The target was the large ribosomal subunit protein bL21 from Nitratidesulfovibrio vulgaris.

Target sequence: MYAIIETGGKQFRVEEGAKIFVEKLVAEAGSEIVIDKVLMLGGGAFSVGAPYVEGAKVTAEVVEHGRGEKLIVFKKWRRNDSRKKQGHRQDFTALKIKAIQA

Starting minibinder: DEAVEDFARIMKKYGNADFYSEEAKEEFRKDANEFAKKHGLKIKFGEGSGIRFDKNGNYTLTFEADEEDEDEFEIAMQMRQLLIRAARLLQQ

The predicted pose of the binder on its target:
Amino acid sequence: MYAIIETGGKQFRVEEGAKIFVEKLVAEAGSEIVIDKVLMLGGGAFSVGAPYVEGAKVTAEVVEHGRGEKLIVFKKWRRNDSRKKQGHRQDFTALKIKAIQA
Amino acid sequence: DEAVEDFARIMKKYGNADFYSEEAKEEFRKDANEFAKKHGLKIKFGEGSGIRFDKNGNYTLTFEADEEDEDEFEIAMQMRQLLIRAARLLQQ
């Protein structure tokens, strides 16, 4: 069984035991969170929601928070050196999927 | 657009029904299976299939793949988009 969840304005396909990287959440590493924005359940019969599947929940453990290399924002400056062309880092939260409840 | 209108019509027919009625569930399943056949969708609505909505107009649709096909996930996501569009028609 798998789910499509929404967090941080993005969608993720998850199964039990999956590790995903999402937009930073306010939660301590080692804690558990519940994601109730579930767009779809699959892996057998399908449930789809407009917008969300009623009663569906995904439980995840917060593994860590971090900041990764991301985008290089083009800067149209005539004379700064190569350091003006720098990447924007995006904060993330690593989650481990513990359970999918229909 | 015709599939969206057809499914919106089905949703409107059952929109005020108590979804716990076995008679309403059976009639929905019949209409939904005819809809799937008409539009060539590789899904079916069996005994555990149905539609639910809350007082806010949010819908949950449960159905089965007709058989294991190349991409059941894409078919299900297309059905979700159809459900969303049909729900918008009912709100007009």
């Amino acid at each position: 069984m798998y789910a499509i969840i929404e967090t941080g304005g993005k969608q993720f396909r998850v199964e039990e035991g999956a590790k995903i990287f999402v937009e930073k959440l306010v939660a301590e590493a080692g804690s558990e969170i519940v994601i109730d924005k579930v767009l779809m359940l699959g892996g057998g019969a399908f449930s789809v929601g407009a917008p969300y599947v009623e009663g569906a929940k995904v439980t995840a453990e917060v593994v860590e928070h971090g900041r990764g290399e991301k985008l290089i924002v083009f800067k149209k400056w005539r004379r700064n050196d190569s350091r003006k062309k720098q990447g924007h880092r995006q904060d993330f939260t690593a989650l481990k999927i513990k359970a999918i409840q229909a | 657009d015709e599939a969206v209108e057809d499914f919106a019509r089905i949703m409107k027919k059952y929109g005020n029904a108590d979804f716990y009625s076995e008679e309403a569930k059976e009639e929905f399943r019949k209409d939904a299976n005819e809809f799937a056949k008409k539009h060539g969708l590789k899904i079916k609505f069996g005994e555990g299939s149905g539609i639910r909505f809350d007082k806010n107009g949010n819908y949950t649709l449960t159905f089965e793949a007709d058989e294991e096909d190349e991409d059941e996930f894409e078919i299900a996501m297309q059905m979700r988009q159809l459900l969303i569009r049909a729900a918008r028609l009912l709100q007009q």

Every structure and every change in binding here came from computer prediction, and nothing was measured in the lab.

## Mutant 1

Next to the starting design, our first incumbent, a mutant with phenylalanine in place of Leu83 and leucine in place of Ile84 was predicted to bind about equally well. Both original residues sat on the binder's third helix, against the target's Ala50. The new ring reached the target's Val48 and Gly49 too, while Leu84 stayed on Ala50. Elsewhere, binder Arg52 lost its salt bridge to target Glu54. With no net gain, we kept the incumbent.

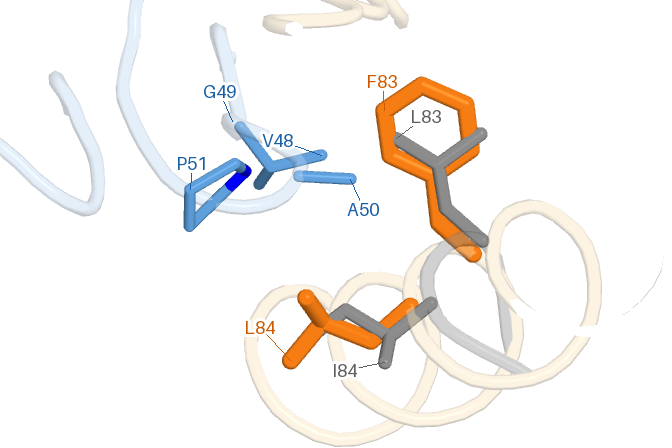
Phenylalanine in place of Leu83 and leucine in place of Ile84 near target Val48, Gly49, Ala50 and Pro51, with old side chains gray, new ones orange and target residues blue. The close-ups each come from a single predicted structure, whose polar contacts are dashed; the text counts only contacts that most of the models share.

## Mutant 2

When the binder got glutamine in place of Glu64 and glycine in place of Ala76, predicted binding went down sharply. Gln64, in a loop, made firmer contact with target Ala45. But Ala76 had nestled against target Met40 and Phe46, whereas glycine only grazed Met40 and Val48, and binder Phe73 lost hold of target Tyr2 and Met40. Removing a methyl group and loosening the third helix may have unsettled this hydrophobic patch.

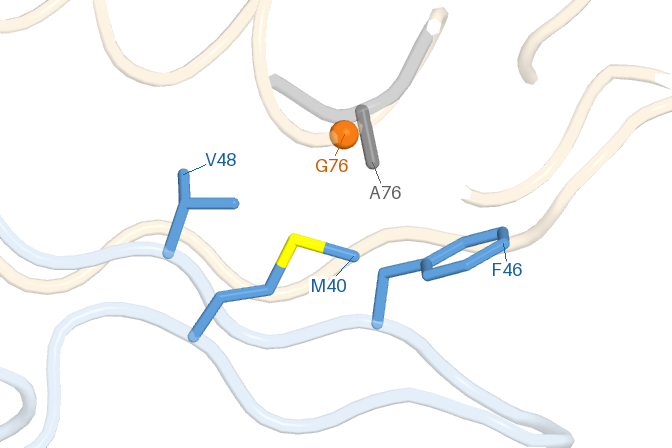
Glycine in place of Ala76, with target Met40, Phe46 and Val48.

## Mutant 3

Applied to the incumbent, isoleucine in place of both Phe63 and Ala65 strongly disfavored predicted binding. Phe63, on the binder's second strand, had hydrogen-bonded backbone to backbone with target Phe46 and laid its ring against Phe46 and Val48. Isoleucine kept the Phe46 contacts but fell short of Val48. Since Ile65, in the adjoining loop, improved its contact with Phe46, the missing ring was the likelier problem.

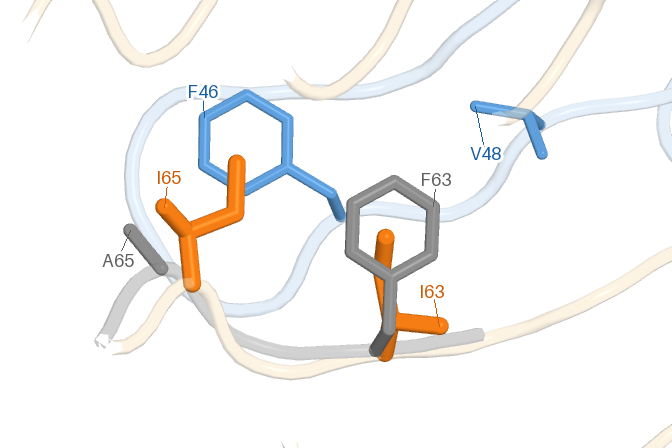
Isoleucine in place of Phe63 and Ala65, with target Phe46 and Val48.

## Mutant 4

For the mutant with glutamine in place of Glu64 and tyrosine in place of Arg80, the modelled interface bound far worse. No reliable arrangement of the complex emerged, so we had only the old contacts to reason from. Glu64 had merely brushed target Ala45. Arg80, however, reached from the third helix to lie along target Leu39 and Val48 and hydrogen-bond to the backbone of Leu39, Gly49 and Pro51. A rigid phenol probably could not replace that long, flexible donor.

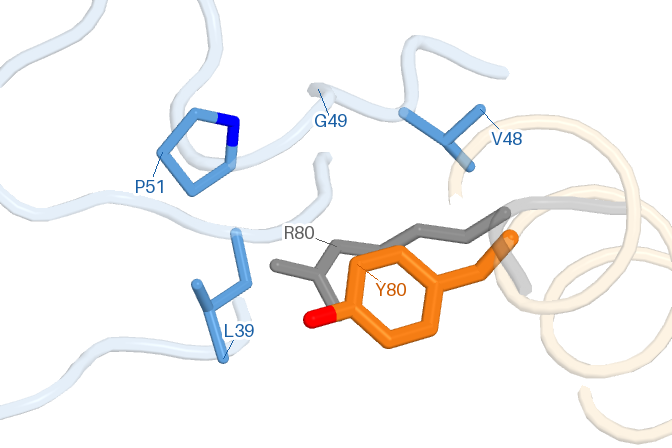
Tyrosine in place of Arg80, with target Leu39, Val48, Gly49 and Pro51.

## Mutant 5

Next to the incumbent, a binder with valine in place of Phe63 and phenylalanine in place of Arg80 was expected to bind much worse. Its position on the target was uncertain. Valine offered less surface for target Phe46 and Val48, and phenylalanine had no side-chain donor for the target's backbone carbonyls. Either could have been responsible.

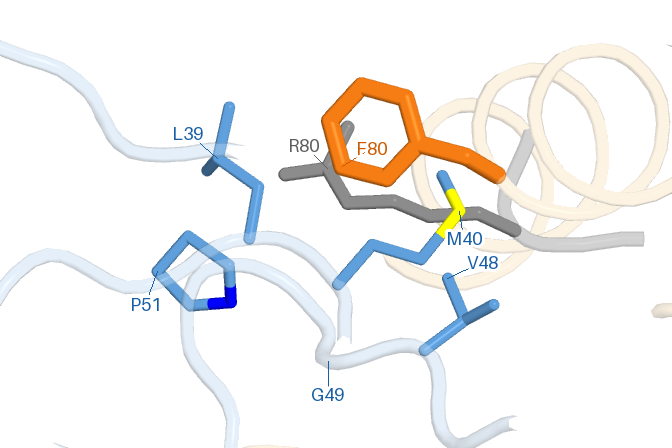
Phenylalanine in place of Arg80, with target Leu39, Met40, Val48, Gly49 and Pro51.

## Mutant 6

When we put valine in place of Ala65 and glutamate in place of Asp69, predicted binding went up. Alanine had hardly reached target Phe46, while valine settled against its ring. Position 69, on the third helix, made no consistent target contact with either side chain, and binder Leu61 slipped off target Val48. The added hydrophobic contact at 65 was a plausible reason, though the mutations were not separated. This mutant became the incumbent, and both mutations were carried forward.

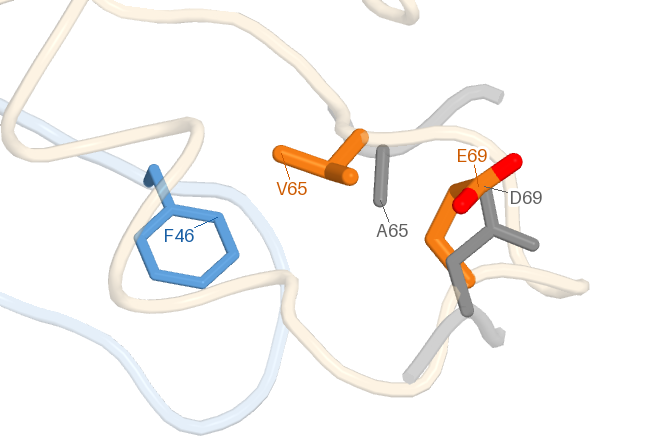
Valine in place of Ala65 and glutamate in place of Asp69, with target Phe46.

## Mutant 7

Applied to the new incumbent, tryptophan in place of both Ala76 and Ile84 heavily disfavored computed binding. The original residues had rested on target Phe46 and Ala50 respectively, and the mutant could not be placed with any certainty. A bulky indole at 76 may have pried the helix away from the target, although Trp84 could have contributed.

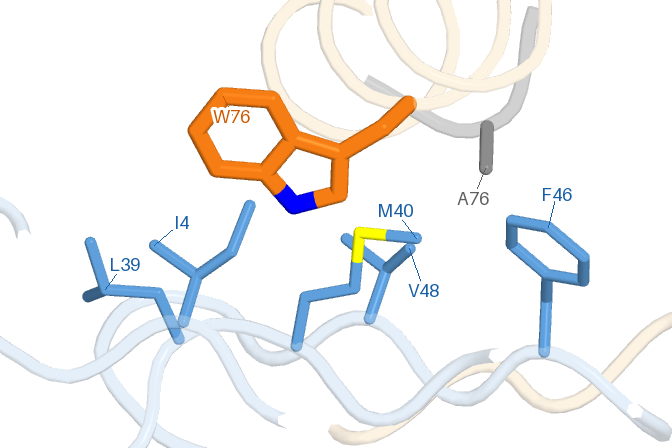
Tryptophan in place of Ala76, with target Ile4, Leu39, Met40, Phe46 and Val48.

## Mutant 8

With histidine in place of Arg52 and leucine in place of Tyr59, the interface was predicted to bind worse. Arg52, on the binder's first strand, had formed a salt bridge with target Glu54, which the shorter, mostly neutral histidine scarcely reached. Leu59 preserved the second strand's backbone hydrogen bond to target Ala50. The lost charge pair may have mattered, but the first mutant had lost it at no net cost.

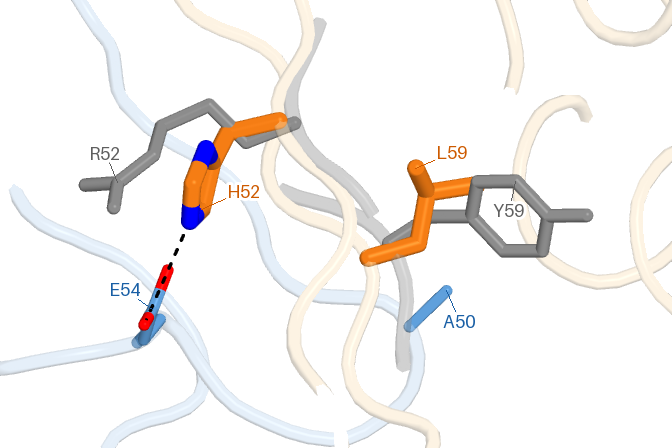
Histidine in place of Arg52 and leucine in place of Tyr59, with target Ala50 and Glu54.

## Mutant 9

Next to the incumbent, the mutant with tyrosine in place of Phe63 and methionine in place of Phe73 was predicted to bind far worse. Tyr63 retained the old contacts with target Phe46 and Val48. Met73, on the third helix, kept target Tyr2 and Ile4 but traded Met40 for Arg13. Binder Ala76 and Met77 came away from target Phe46 and Met40, despite small gains elsewhere. Perhaps the added hydroxyl fitted poorly in these hydrophobic surroundings, but this pair could not settle the matter.

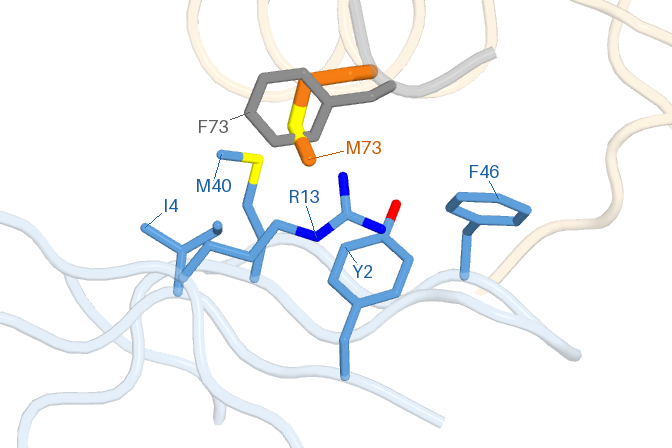
Methionine in place of Phe73, with target Tyr2, Ile4, Arg13, Met40 and Phe46.

## Mutant 10

When the binder carried valine in place of Tyr59 and isoleucine in place of Glu72, predicted binding stayed roughly put. Position 59 held target Ala50 through its backbone, which valine could supply just as well. On the third helix, Ile72 leaned on target Phe46 as glutamate had. Neither the ring at 59 nor the charge at 72 seemed essential, and the incumbent stayed.

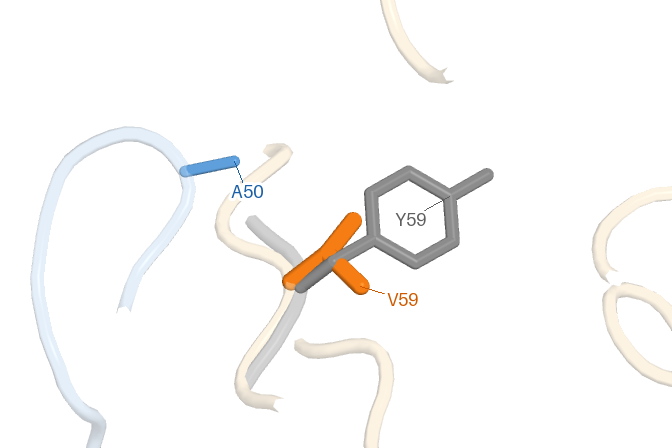
Valine in place of Tyr59, with target Ala50.

## Mutant 11

Applied to the incumbent, lysine in place of Arg80 and leucine in place of Ile84 were about neutral for predicted binding. Lysine reproduced arginine's hydrogen bonds to the backbone of target Leu39, Gly49 and Pro51, along with its contacts with Leu39 and Val48. Leu84 still covered target Ala50, and binder Asp54 no longer sat close to the like-charged target Glu54. A long chain with a positive, hydrogen-donating tip appeared to be what position 80 needed. We kept the incumbent.

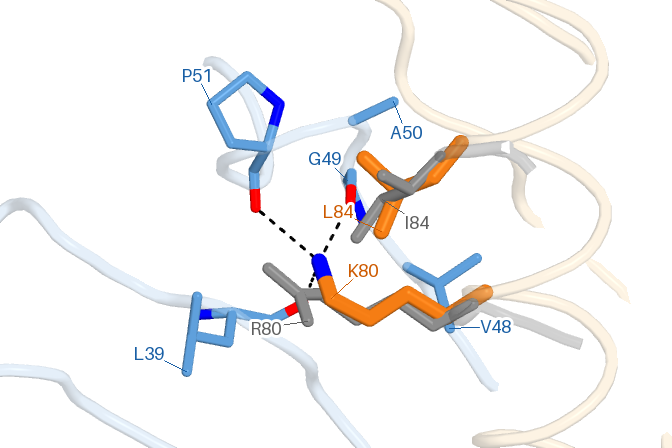
Lysine in place of Arg80 and leucine in place of Ile84, with target Leu39, Val48, Gly49, Ala50 and Pro51.

## Mutant 12

For the mutant with arginine in place of Tyr59 and isoleucine in place of Thr60, the computed interface bound much worse. Arg59 kept the backbone bond to target Ala50. Thr60 had touched target Val53 and hydrogen-bonded to the backbone of Glu54. Isoleucine touched both but, lacking a hydroxyl, lost that bond, and binder Arg52 lost its salt bridge too. Weaker polar anchoring around Glu54 was a reasonable explanation, though Arg59 was not cleared.

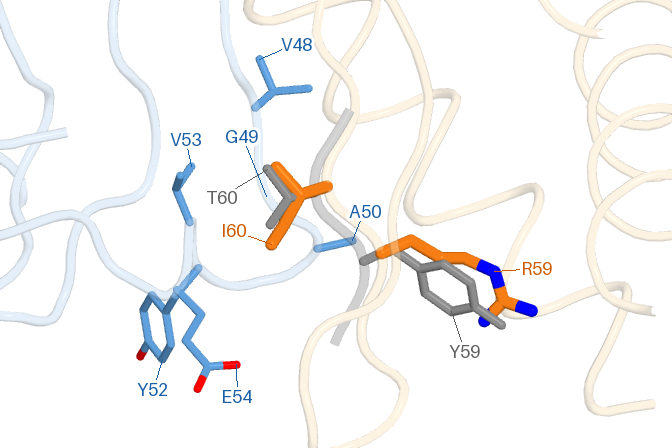
Arginine in place of Tyr59 and isoleucine in place of Thr60, with target Val48, Gly49, Ala50, Tyr52, Val53 and Glu54.

## Mutant 13

Next to the incumbent, a binder with leucine in place of Arg80 and lysine in place of Leu83 was expected to bind far worse. No dependable model of the complex resulted. Leucine could not offer arginine's hydrogen bonds to the target backbone, and lysine put a charge where a hydrophobic side chain had met target Ala50. A positive charge one helical turn along was apparently no substitute.

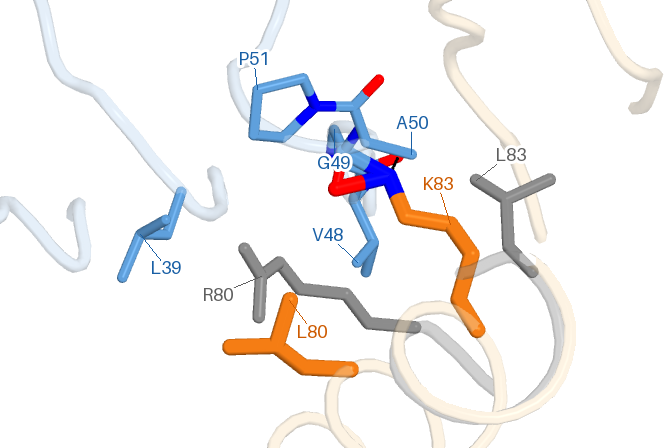
Leucine in place of Arg80 and lysine in place of Leu83, with target Leu39, Val48, Gly49, Ala50 and Pro51.

## Mutant 14

When we put asparagine in place of Arg52 and histidine in place of Phe63, predicted binding fell steeply. Asn52 gave up the salt bridge to target Glu54 and found no lasting partner. His63 held on to target Phe46 but lost Val48. Binder Leu61 and Ala76 regained target Val48 and Met40, yet this seemed not to compensate for the lost charge pair and the smaller, more polar ring.

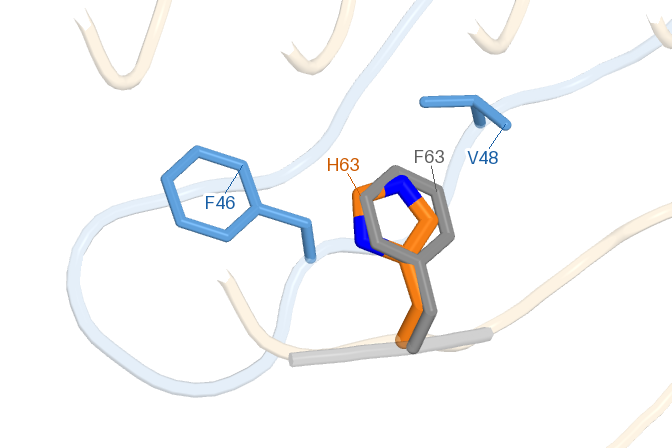
Histidine in place of Phe63, with target Phe46 and Val48.

## Mutant 15

Applied to the incumbent, histidine in place of Phe63 and aspartate in place of Glu72 strongly disfavored modelled binding. His63 again lost target Val48, though binder Leu61 regained it, and the shorter Asp72 only skimmed target Phe46. A large drop with a different partner mutation strengthened the case against histidine, whose polar ring probably suited this hydrophobic patch poorly.

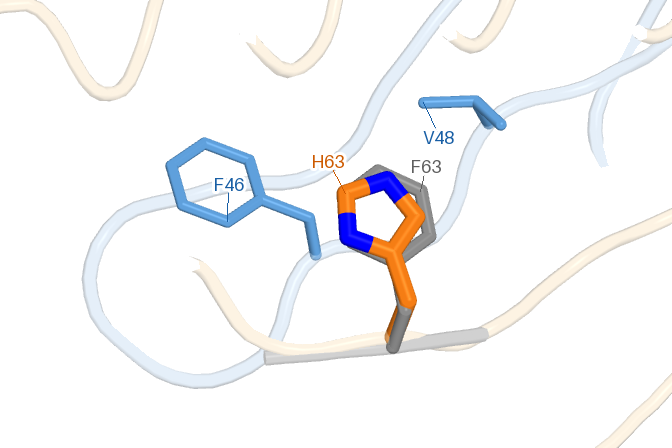
Histidine in place of Phe63, beside target Phe46 and Val48.

## Mutant 16

With alanine in place of Glu72 and methionine in place of Phe73, the interface was predicted to bind better. Ala72 maintained contact with target Phe46 without bringing a charge near its ring. Met73 exchanged target Ile4 for Arg13 while keeping Tyr2 and, this time, Met40. A flexible side chain may have fitted that surface well, though neither mutation could claim the credit alone. The result also shifted suspicion in the ninth mutant toward Tyr63. Both mutations were carried forward in a new incumbent.

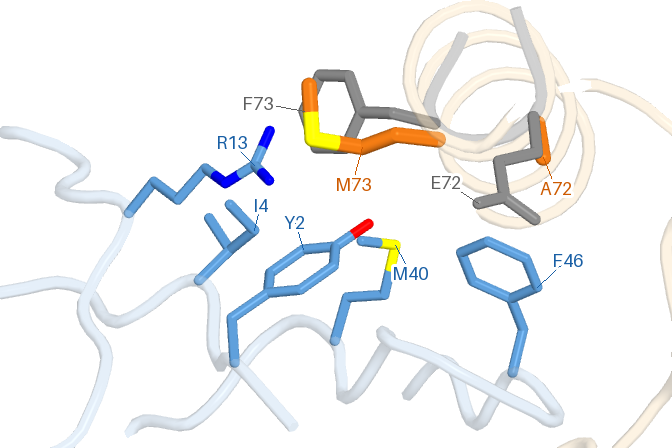
Alanine in place of Glu72 and methionine in place of Phe73, with target Tyr2, Ile4, Arg13, Met40 and Phe46.

## Mutant 17

Next to this incumbent, the mutant with glycine in place of Leu61 and methionine in place of Arg80 was predicted to bind far worse. How it would sit on the target was unresolved. Leu61 had paired backbone to backbone with target Val48, and glycine may have made that strand too flexible. Methionine was long but could not supply Arg80's hydrogen bonds to the backbone of target Gly49 and Pro51.

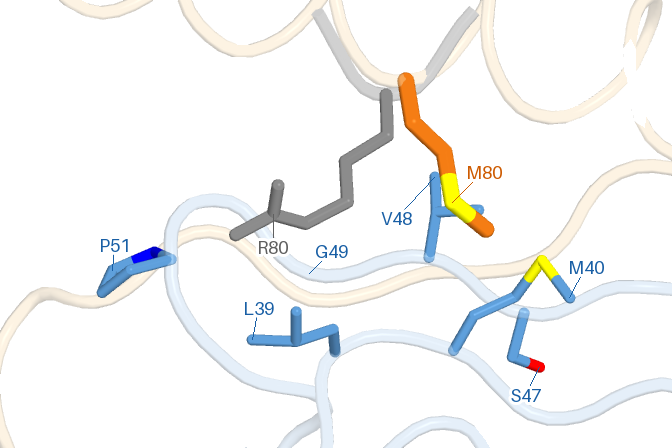
Methionine in place of Arg80, with the mutant laid onto the earlier design's pose, near target Leu39, Met40, Ser47, Val48, Gly49 and Pro51.

## Mutant 18

When the binder got phenylalanine in place of Ala72 and lysine in place of Arg80, predicted binding dropped a long way. Phe72 still met target Phe46, and Lys80 preserved arginine's contacts, so the contacts did not explain the drop. Because lysine had been tolerated in an earlier background, the bulk at 72 was the likelier cause.

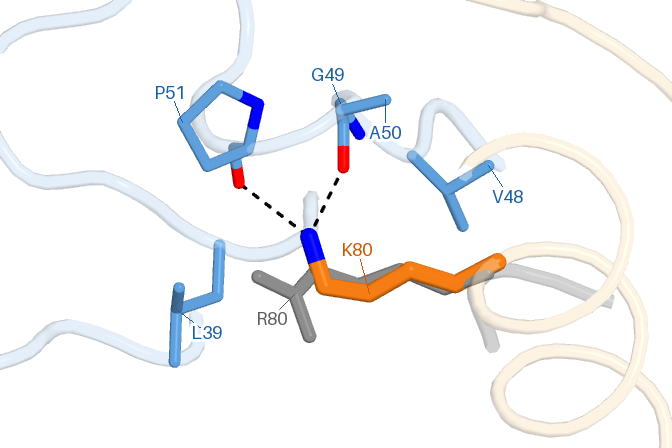
Lysine in place of Arg80, with target Leu39, Val48, Gly49, Ala50 and Pro51.

## Mutant 19

Applied to the incumbent, arginine in place of Glu26 and lysine in place of Ala87 were roughly neutral for computed binding. Position 26, on the second helix, had no persistent target contact before or after. Lys87, on the third helix, added a hydrogen bond to the backbone of target Ala50. Such a bond at the rim may do little more than replace one to water. The incumbent stayed.

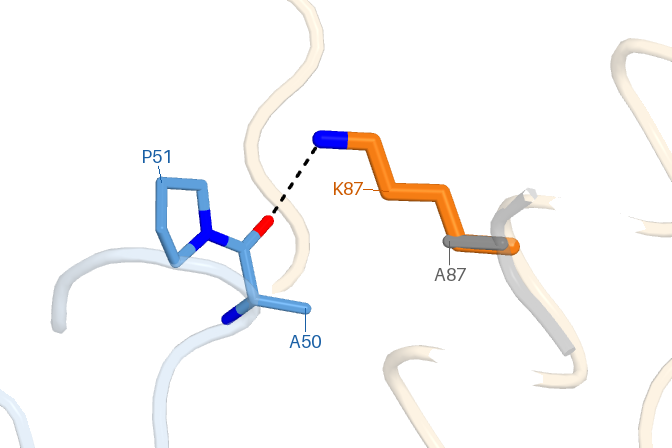
Lysine in place of Ala87, with target Ala50 and Pro51.

## What the predictions favored

The best design overall was the sixteenth mutant, carrying Val65, Glu69, Ala72 and Met73. It was predicted to bind better than the start, with a confidently modelled interface in which Glu69 now hydrogen-bonded to target Tyr2 and the backbone of Gly43.

Final sequence: DEAVEDFARIMKKYGNADFYSEEAKEEFRKDANEFAKKHGLKIKFGEGSGIRFDKNGNYTLTFEVDEEEEDAMEIAMQMRQLLIRAARLLQQ

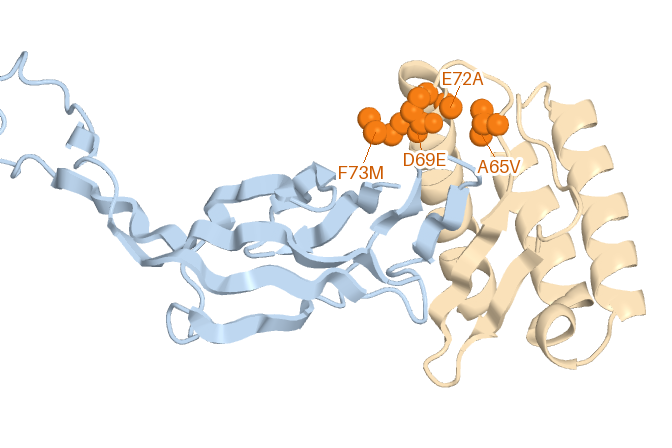
The whole final complex, with the target pale blue, the binder pale orange and side chains that differ from the start as orange spheres.

The predictions favored a binder strand paired through positions 59, 61 and 63 with the backbone of target Ala50, Val48 and Phe46. Along that strand, they favored phenylalanine at 63 to cover Phe46 and Val48, and threonine at 60 to reach the Glu54 backbone. Evidence for binder Arg52's salt bridge was more mixed.

Around target Phe46 and Met40, the preference was for modest hydrophobic side chains on the binder: valine at 65, alanine at 72 and 76, and methionine at 73. Binder position 80 called for a long, positive hydrogen-bond donor aimed at the backbone of target Gly49 and Pro51, with arginine the safer choice. Positions 83 and 84 tolerated some variety in the hydrophobic cover they gave target Ala50.

Although mutations always came in pairs, the predictions argued against an uncharged residue at binder position 80, any of the tested replacements for Phe63, glycine at 61 or 76, and large aromatic rings at 72 or 76.